# Side-chain swaps in an antibody Fv against the cyanophage Pam3 plug protein gp18

The target was a cyanophage baseplate Pam3 plug gp18 domain-containing protein.

Target sequence: MAILGNIDINTFTKIYEIELSQEPNQSFDMYLGDDSFKFDIRTYAGNQTRINIKANDEVIVNYAPVNTAMVNLNYFSNFKKGAFFFWQNENKIIENPNFENFGNGLKLYYGSF

Starting Fv, with heavy (HC) and light (LC) chains each numbered sequentially: VH: QVQLVQSGAEVKKPGSSVKVSCKASGGTIRDYVISWVRQAPGQGLEWMGWIIPFLDFTNYAQKFQGRVIITADESSNTAYMELNSLKSEDTAVYYCAKQPSDLELYSDSTTEPNEAIWGQGTMVTVSS VL: DIVLTQTPLSLPVSLGDQASISCRSSQSLLHSNGNTYLHWYLQKPGQSPKLLIYKVSNRDSGVPDRFSGSGSGTDFTLKISRVEAEDLGVYFCSQFNLSPPQTFGAGTKLELK

In silico complex, binder last:
């Protein structure tokens, strides 16, 4: 099935992996295609890790919880050129997905249309 | 030159299982969409499922759901297809294939993924 | 599932003839991105299938220019301008773009009269 959560991989022309460190708080920038992205990851009490993403200086993901359900994190934004999503590589249940899972079963992806 | 090399022919009894391997050389299996397709003697081609190792996504044909398990092992650069509860009608040549796809998978590669490569096939005979 | 119907199922030819093989899809193969994911394969006796044409009309690397593909929507055609002995075998059309499930035509056997 090419559709999981609200992601349909048939709509993408390119999928990038966004490499995350196992640090509870991190920030970095990168270009993906013609767009500039800024990532800010913060972890709060109870190991609640959240992600903020700016596309071309406009917030498109506002401190959304890390999850494993392959949900388009920027679904409600004005940014329509692609979708960011987390995915768990093993079909294991992670009850509280957080920074400790980055690169250890959980990865961040960007699919461009 | 990318090649897909499959494990050898197998003879199985009804009710048993078979696991066919598909090793890539000249390329990295992580970057492929790997399909499994079978062909019964004198018959056409039947898609069984695919794996995208980069995403660890699998998709199975409804006919095989619950009997087929498709996996990939990046460390050995090998994909596997396991078919359980074998029946005589499962007698076929089983192929692994990297098939045409417009999807570009950017881990560490810029290679265009449209080239199709098929393994040599693995004959699986199910007889009592 | 998308049904692909090939005609003819057997196509006897003399070397040097033009050959034409039809593939009709039970529904449009036009994707929302503007591409059409209809492909042609040749399977020679005792060999695995080999890609000839991808996305209707694009020849795979090393495929001679006597092979051409055309069509749109539900109707597709593979033509061989001058059949050579190495062209004998079974030709399959297939539809594939991750989803829906891949399907194949029943095949057209190109054989000598």
């Amino acid at each position: 099935m090419a559709i999981l959560g609200n992601i349909d991989i048939n709509t993408f022309t390119k999928i990038y992996e966004i490499e995350l460190s196992q640090e509870p708080n991190q920030s970095f920038d990168m270009y993906l295609g013609d767009d500039s992205f800024k990532f800010d990851i913060r972890t709060y009490a109870g190991n609640q890790t959240r992600i903020n993403i700016k596309a071309n200086d406009e917030v498109i993901v506002n401190y959304a919880p890390v999850n494993t359900a392959m949900v388009n994190l920027n679904y409600f934004s004005n940014f329509k050129k692609g979708a960011f999503f987390f995915w768990q590589n093993e079909n294991k249940i992670i009850e509280n997905p957080n920074f400790e899972n980055f690169g250890n079963g959980l990865k961040l992806y960007y699919g461009s249309f | 030159q990318v090649q897909l090399v499959q494990s050898g022919a197998e003879v199985k009894k009804p009710g048993s299982s078979v696991k066919v391997s598909c090793k890539a050389s000249g390329g990295t299996i992580r970057d492929y969409v790997i399909s499994w397709v079978r062909q019964a003697p004198g018959q056409g081609l039947e898609w069984m499922g695919w794996i995208i190792p980069f995403l660890d996504f699998t998709n199975y044909a409804q006919k095989f759901q619950g009997r087929v398990i498709i996996t990939a092992d990046e460390s050995s650069n090998t994909a596997y297809m396991e078919l359980n509860s074998l029946k005589s009608e499962d007698t076929a040549v089983y192929y692994c294939a990297k098939q045409p796809s417009d999807l570009e998978l950017y881990s560490d590669s810029t290679t265009e993924p449209n080239e199709a490569i098929w393994g040599q096939g693995t004959m699986v005979t199910v007889s009592s | 599932d998308i049904v692909l119907t090939q005609t003819p199922l057997s196509l006897p030819v003399s070397l040097g003839d033009q050959a034409s093989i039809s593939c009709r899809s039970s529904q449009s193969l036009l994707h929302s991105n503007g591409n059409t994911y209809l492909h042609w394969y040749l399977q020679k006796p005792g060999q695995s299938p080999k890609l000839l044409i991808y996305k209707v009309s694009n020849r795979d690397s090393g495929v001679p220019d006597r092979f051409s593909g055309s069509g749109s929507g539900t109707d597709f055609t593979l033509k061989i301008s001058r059949v050579e002995a190495e062209d004998l075998g079974v030709y399959f059309c297939s539809q594939f773009n991750l989803s829906p499930p891949q399907t194949f035509g029943a095949g057209t056997k190109l054989e000598l009269k």

All structures and binding effects described here were predicted by computation, and none was measured.

## Trial 1: HC Leu103Ser, HC Glu104Asp and LC Ser99Thr

Scoring of HC Leu103Ser, HC Glu104Asp and LC Ser99Thr placed the variant's predicted binding far below that of the starting design, which remained the working design. In CDR-H3, HC Leu103 had rested against target Phe12, Lys14 and Ile15, while HC Glu104 paired backbone to backbone with target Thr13 and Ile15. LC Ser99 had hydrogen-bonded to target Asn10. The variant could not be placed reliably, leaving the cause unresolved.

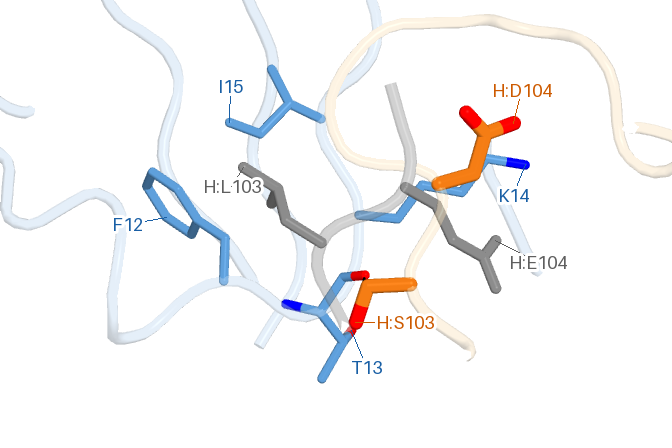
HC Leu103Ser and Glu104Asp beside target Phe12, Thr13, Lys14 and Ile15, with old side chains gray, new ones orange and target residues blue. Each close-up shows one of several predicted models, with close polar atoms joined by dashes; some don't hold up in repeat predictions, and the text doesn't count them.

## Trial 2: LC Ser99Gly and Pro100Ile

With LC Ser99Gly and Pro100Ile, predicted binding stayed about the same, and neither swap was kept. In CDR-L3, the glycine only grazed target Asn10, and the isoleucine lost the proline's faint contact with it. New hydrogen bonds to Asn10 from LC Asn97 and Leu98 may have compensated.

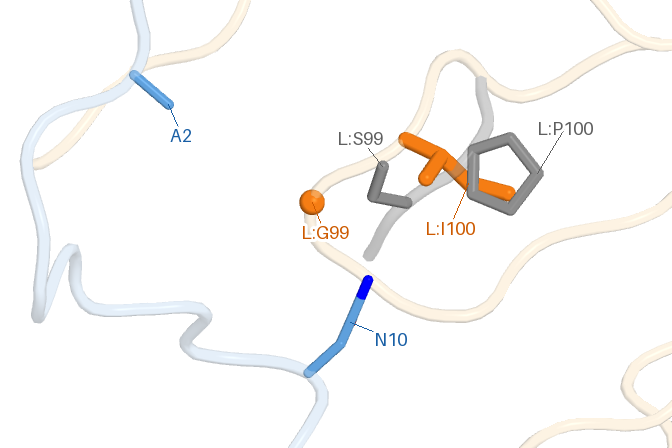
LC Ser99Gly and Pro100Ile near target Ala2 and Asn10.

## Trial 3: HC Tyr106Val and LC Leu98Phe

HC Tyr106Val with LC Leu98Phe made for a better predicted binder, which became the working design. The valine retained the tyrosine's packing against target Lys14, Ile15 and Tyr16 and its backbone pairing with Ile15, though not with Glu17. LC residue 98 moved its contact from target Ile9 to Asn10. Valine favors extended backbones and may suit pairing with a target strand, but neither swap was isolated.

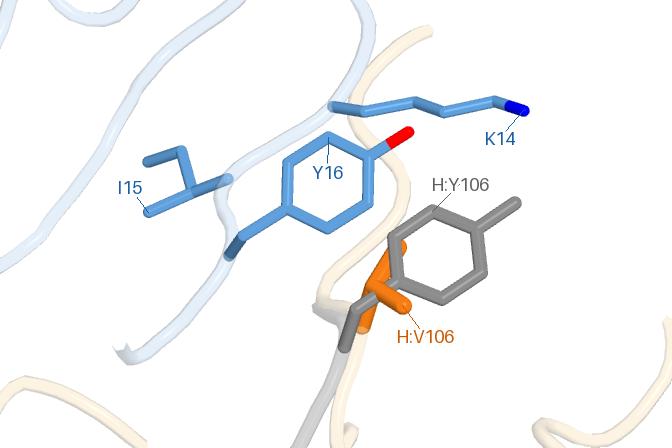
HC Tyr106Val beside target Lys14, Ile15 and Tyr16.

## Trial 4: HC Glu104Asn

When HC Glu104Asn was modeled, it appeared to impair binding severely and was rejected. The glutamate had paired its backbone with target Thr13 and Ile15 and lain against Lys14, whereas the asparagine scarcely reached them. The Fv shifted, breaking the salt bridge between HC Arg30 and target Glu17. Asparagine is shorter, uncharged and less inclined to form strands, any of which could have loosened this pairing.

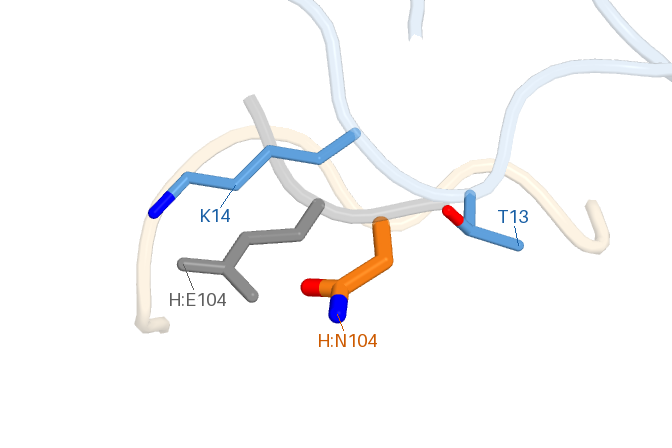
HC Glu104Asn near target Thr13 and Lys14.

## Trial 5: HC Leu55Trp

HC Leu55Trp sharply lowered predicted affinity and was discarded. Like the leucine, the tryptophan in CDR-H2 contacted target Ile15 and Tyr109, but its backbone hydrogen bond switched from target Trp87 to Tyr109. The Fv moved, and HC Phe54 left target Ile15. The indole was plausibly too bulky for the original seating.

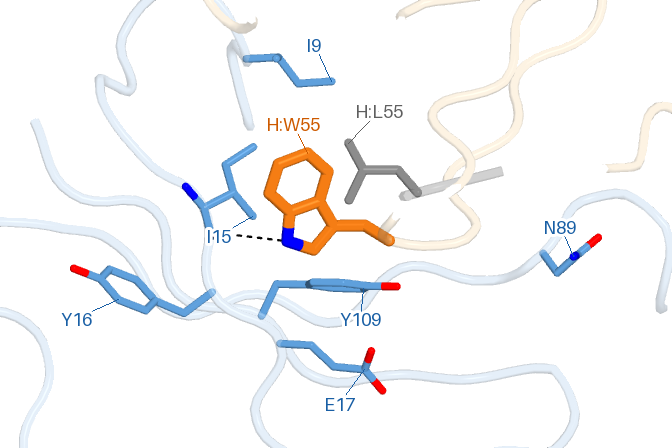
HC Leu55Trp among target Ile9, Ile15, Tyr16, Glu17, Asn89 and Tyr109.

## Trial 6: HC Phe57Leu, HC Leu103Thr and LC Asn33Tyr

The combination of HC Phe57Leu, HC Leu103Thr and LC Asn33Tyr fell below the working design in predicted binding and was dropped. HC Leu57 held target Trp87 but lost Ile9. HC Thr103 gave up target Lys14 while hydrogen-bonding to the Phe12 backbone, and LC Tyr33 reached target Thr11. Reduced nonpolar coverage may have outweighed the new contacts.

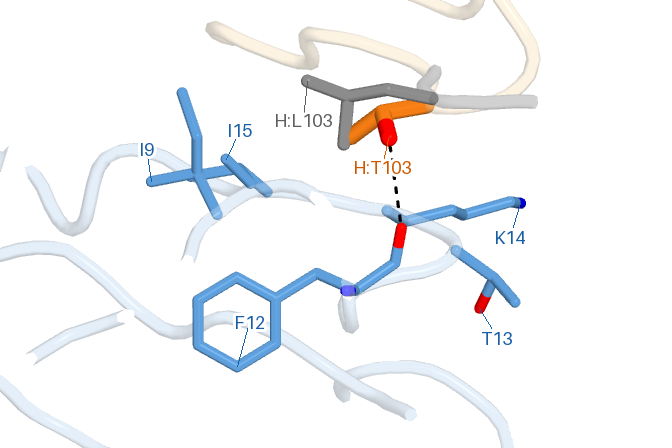
HC Leu103Thr near target Ile9, Phe12, Thr13, Lys14 and Ile15.

## Trial 7: HC Arg30Ile and LC Asn97Phe

Predicted binding dropped steeply with HC Arg30Ile and LC Asn97Phe, so both were set aside. The CDR-H1 arginine had formed a salt bridge with target Glu17, despite lying near the like-charged Lys107, and the isoleucine made no lasting contact. LC Phe97 pressed against target Asn10, which the asparagine had only brushed. Either the lost charge pair or the ring beside a polar residue could have been responsible.

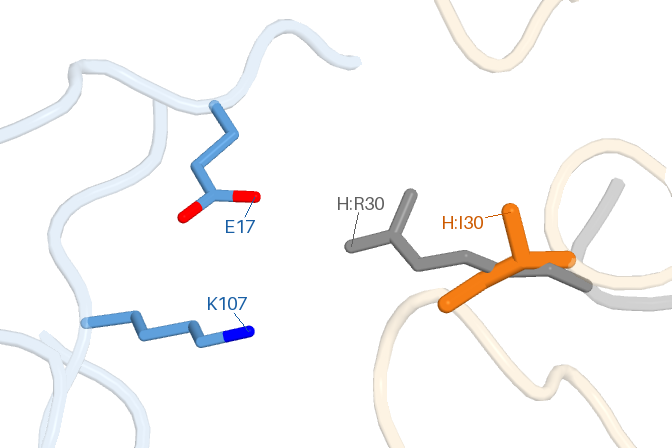
HC Arg30Ile near target Glu17 and Lys107.

## Trial 8: HC Phe54Tyr

HC Phe54Tyr gave a better predicted binder and was carried forward. The phenylalanine had lain against target Ile15, Tyr16, Glu17 and Tyr109. The tyrosine instead donated a hydrogen bond to the Ile15 backbone, which phenylalanine's ring cannot do. The Fv shifted, bringing HC Trp50 onto target Ile9 and HC Leu55 onto Tyr16, while the HC Arg30 salt bridge broke. This single swap established the gain, although the hydroxyl's bond and the new seating may both have contributed.

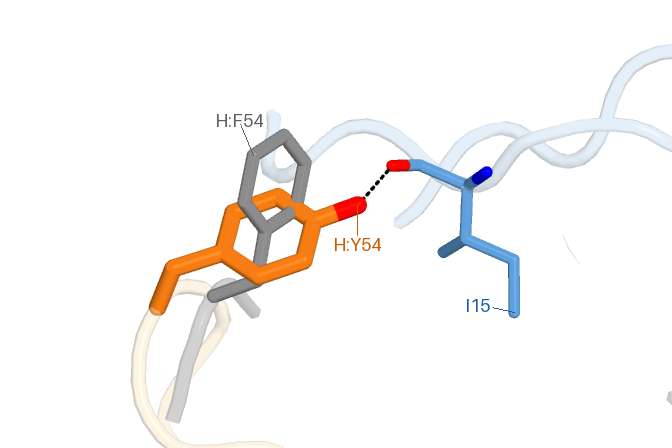
HC Phe54Tyr beside target Ile15, with the old binder laid onto the new pose.

## Trial 9: HC Leu55Phe, Asp56Ile, Thr58Asn and Leu103Ser

Modeled together, HC Leu55Phe, Asp56Ile, Thr58Asn and Leu103Ser appeared to damage binding badly and were rejected. HC Leu55 had covered target Ile15 through Glu17, and HC Asp56 had adjoined target Lys107. HC Thr58 had hydrogen-bonded to target Trp87 and Asn89, while HC Leu103 contacted target Phe12 and Ile15. No dependable complex emerged, so the loss could not be traced to one swap.

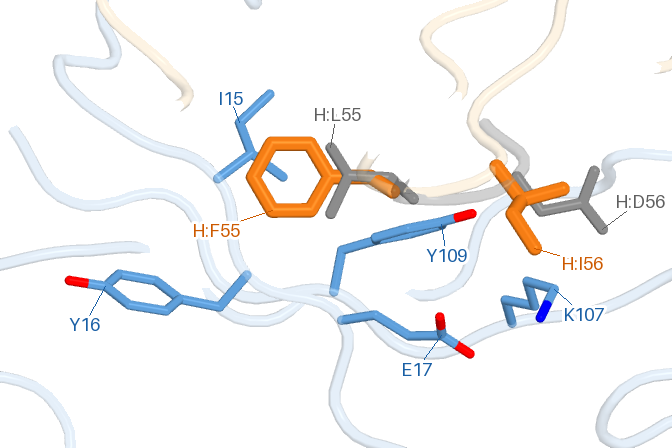
HC Leu55Phe and Asp56Ile near target Ile15, Tyr16, Glu17, Lys107 and Tyr109, with the variant laid onto the earlier design's pose.

## Trial 10: HC Phe57Leu

On its own, HC Phe57Leu greatly reduced predicted affinity and was not kept. The phenylalanine had spanned target Ile9, Ile15, Trp87 and Tyr109, but the leucine reached only the aromatic residues. Neighboring HC Thr58 also lost its hydrogen bond to the target Asn89 backbone. In this seating, the smaller side chain apparently left a hydrophobic patch underfilled.

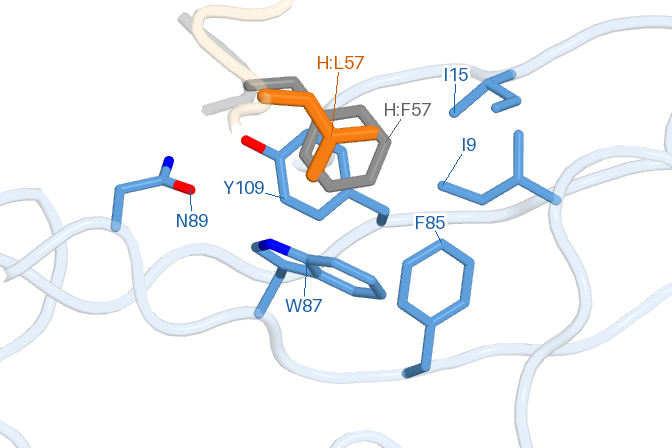
HC Phe57Leu among target Ile9, Ile15, Phe85, Trp87, Asn89 and Tyr109.

## Trial 11: HC Tyr54His, HC Thr58Ser, HC Glu104Asp and LC Phe98Arg

Scoring put HC Tyr54His, HC Thr58Ser, HC Glu104Asp and LC Phe98Arg far below the working design in predicted binding, and the set was discarded. The histidine lost the bond to target Ile15, and the serine lost the threonine's side-chain bonds to Asn89. The aspartate no longer paired with target Thr13, and the arginine surrendered the packing against Ile9 and Asn10. Any of these losses could have contributed.

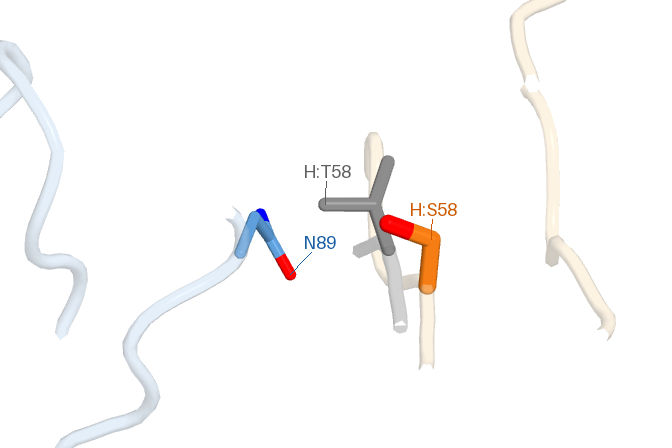
HC Thr58Ser beside target Asn89.

## Trial 12: HC Leu55Glu

With HC Leu55Glu, predicted binding fell sharply, and the leucine was retained. It had contacted target Ile15, Tyr16 and Glu17, whereas the variant found no credible binding position. A carboxylate would probably be costly to bury against Ile15 and might be repelled by Glu17. Given the tryptophan result, both size and polarity seemed to matter here.

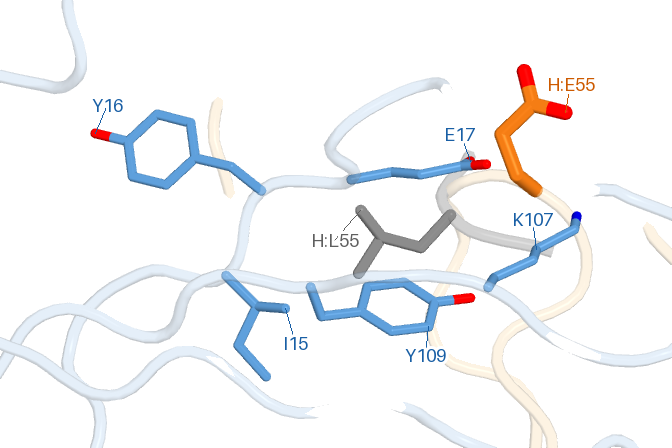
HC Leu55Glu near target Ile15, Tyr16, Glu17, Lys107 and Tyr109.

## Trial 13: HC Leu55Thr, Leu103Tyr and Glu104Ile

HC Leu55Thr, Leu103Tyr and Glu104Ile produced a much worse predicted binder and were dropped. The swaps replaced both leucines flanking target Ile15, along with the glutamate paired with Thr13. Altering CDR-H2 and CDR-H3 together may have disturbed both sides of this grip, but the modeled complex was too uncertain to show it.

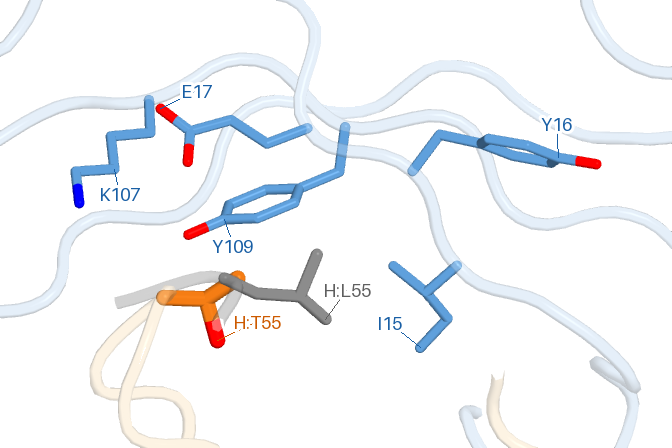
HC Leu55Thr near target Ile15, Tyr16, Glu17, Lys107 and Tyr109.

## Trial 14: HC Arg30Lys, Phe57Leu, Asn59Phe and Leu105Phe

In the model, HC Arg30Lys, Phe57Leu, Asn59Phe and Leu105Phe appeared to enhance binding, and all entered the working design. The Fv shifted again. HC Lys30 restored the salt bridge to target Glu17, and HC Phe105 met target Ile15, where their predecessors had been disengaged. HC Leu57 settled against target Leu4 and Trp87, while HC residue 59 left Trp87 and only skimmed Leu4. HC Tyr54 gained packing against target Ile15 and Tyr16 and a hydrogen bond to the Glu17 backbone. The leucine that had been costly alone was thus tolerated, perhaps because of the new seating.

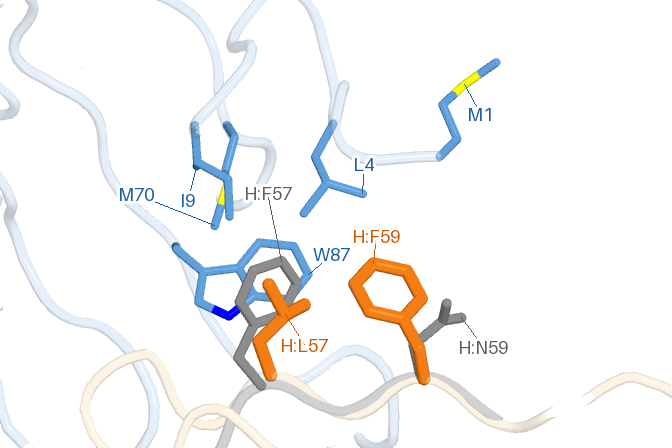
HC Phe57Leu and Asn59Phe near target Met1, Leu4, Ile9, Met70 and Trp87, with the old binder laid onto the new pose.

## Trial 15: HC Glu112Asp, HC Pro113Leu and LC Phe98Ile

HC Glu112Asp, HC Pro113Leu and LC Phe98Ile raised predicted affinity and were adopted. Neither CDR-H3 position held a steady target contact before or after. The isoleucine merely grazed target Ile9 and Asn10, which the phenylalanine had engaged closely, while HC Leu55 gained contact with Ile9. These contacts did not readily explain the improvement.

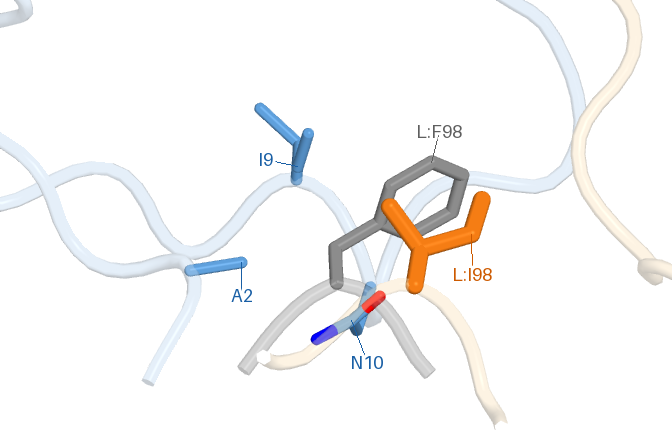
LC Phe98Ile near target Ala2, Ile9 and Asn10.

## Trial 16: HC Tyr54Phe, HC Leu55Phe, HC Glu104Leu and LC Pro100Thr

Together, HC Tyr54Phe, HC Leu55Phe, HC Glu104Leu and LC Pro100Thr ranked far below the working design in predicted binding and were rejected. HC Phe54 lost the hydrogen bonds to the target Ile15 and Glu17 backbones, and LC Thr100 lost the proline's contact with target Met1. HC Phe55 added packing against target Phe85 and Trp87, while HC Leu104 preserved the backbone pairing. The missing hydroxyl was a plausible cause, consistent with trial 8, though lost charge or added bulk could also have mattered.

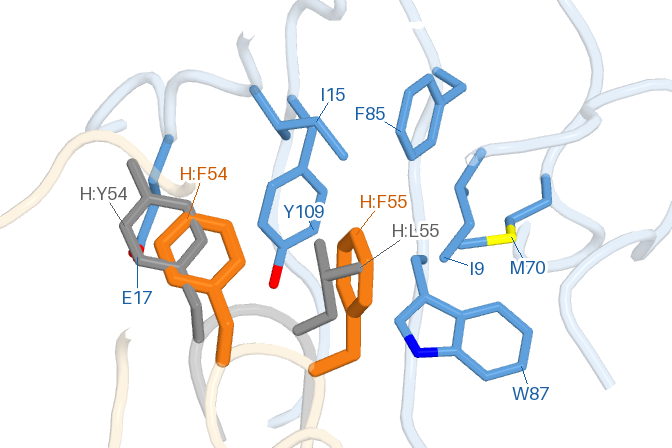
HC Leu55Phe and Tyr54Phe among target Ile9, Ile15, Glu17, Met70, Phe85, Trp87 and Tyr109.

## The resulting design and the target's preferences

The best design came from trial 15, with a confidently modeled interface and predicted binding far better than the start. It carried HC Arg30Lys, Phe54Tyr, Phe57Leu, Asn59Phe, Leu105Phe, Tyr106Val, Glu112Asp and Pro113Leu, plus LC Leu98Ile.

Final sequence: VH: QVQLVQSGAEVKKPGSSVKVSCKASGGTIKDYVISWVRQAPGQGLEWMGWIIPYLDLTFYAQKFQGRVIITADESSNTAYMELNSLKSEDTAVYYCAKQPSDLEFVSDSTTDLNEAIWGQGTMVTVSS VL: DIVLTQTPLSLPVSLGDQASISCRSSQSLLHSNGNTYLHWYLQKPGQSPKLLIYKVSNRDSGVPDRFSGSGSGTDFTLKISRVEAEDLGVYFCSQFNISPPQTFGAGTKLELK

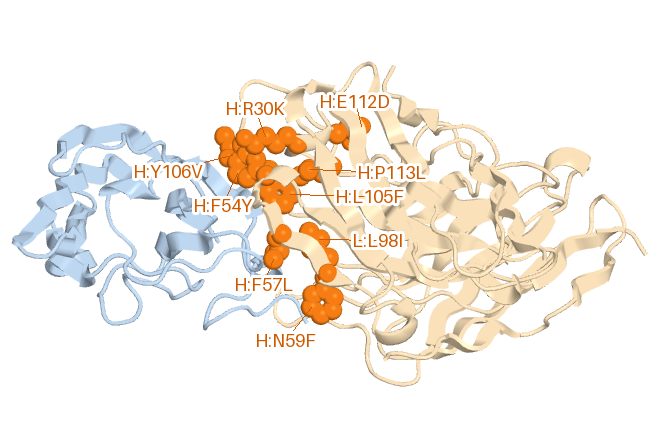
The whole final complex, with the target pale blue, the binder pale orange and side chains that differ from the start shown as orange spheres.

The predictions favored a heavy-chain grip on the target strand from Thr13 to Glu17, centered on Ile15. In CDR-H3, this meant leucine at HC 103, glutamate at HC 104, and nonpolar residues at HC 105 and 106, with HC 104 and 106 pairing through their backbones. In CDR-H2, tyrosine at HC 54 offered a hydroxyl to the target backbone, and leucine at HC 55 fitted against target Ile9, Ile15 and Tyr109. HC 57 suited a hydrophobic side chain against target Trp87, its preferred size depending on the surrounding residues. A positive charge at HC 30 complemented target Glu17, although one improvement came without that salt bridge. The light-chain contacts near target Asn10 seemed more adaptable.

The predictions argued against tryptophan or glutamate at HC 55, asparagine at HC 104, and shrinking HC 57 in isolation. Variants that replaced HC Tyr54 or Leu103 also fared worse, though always alongside other swaps.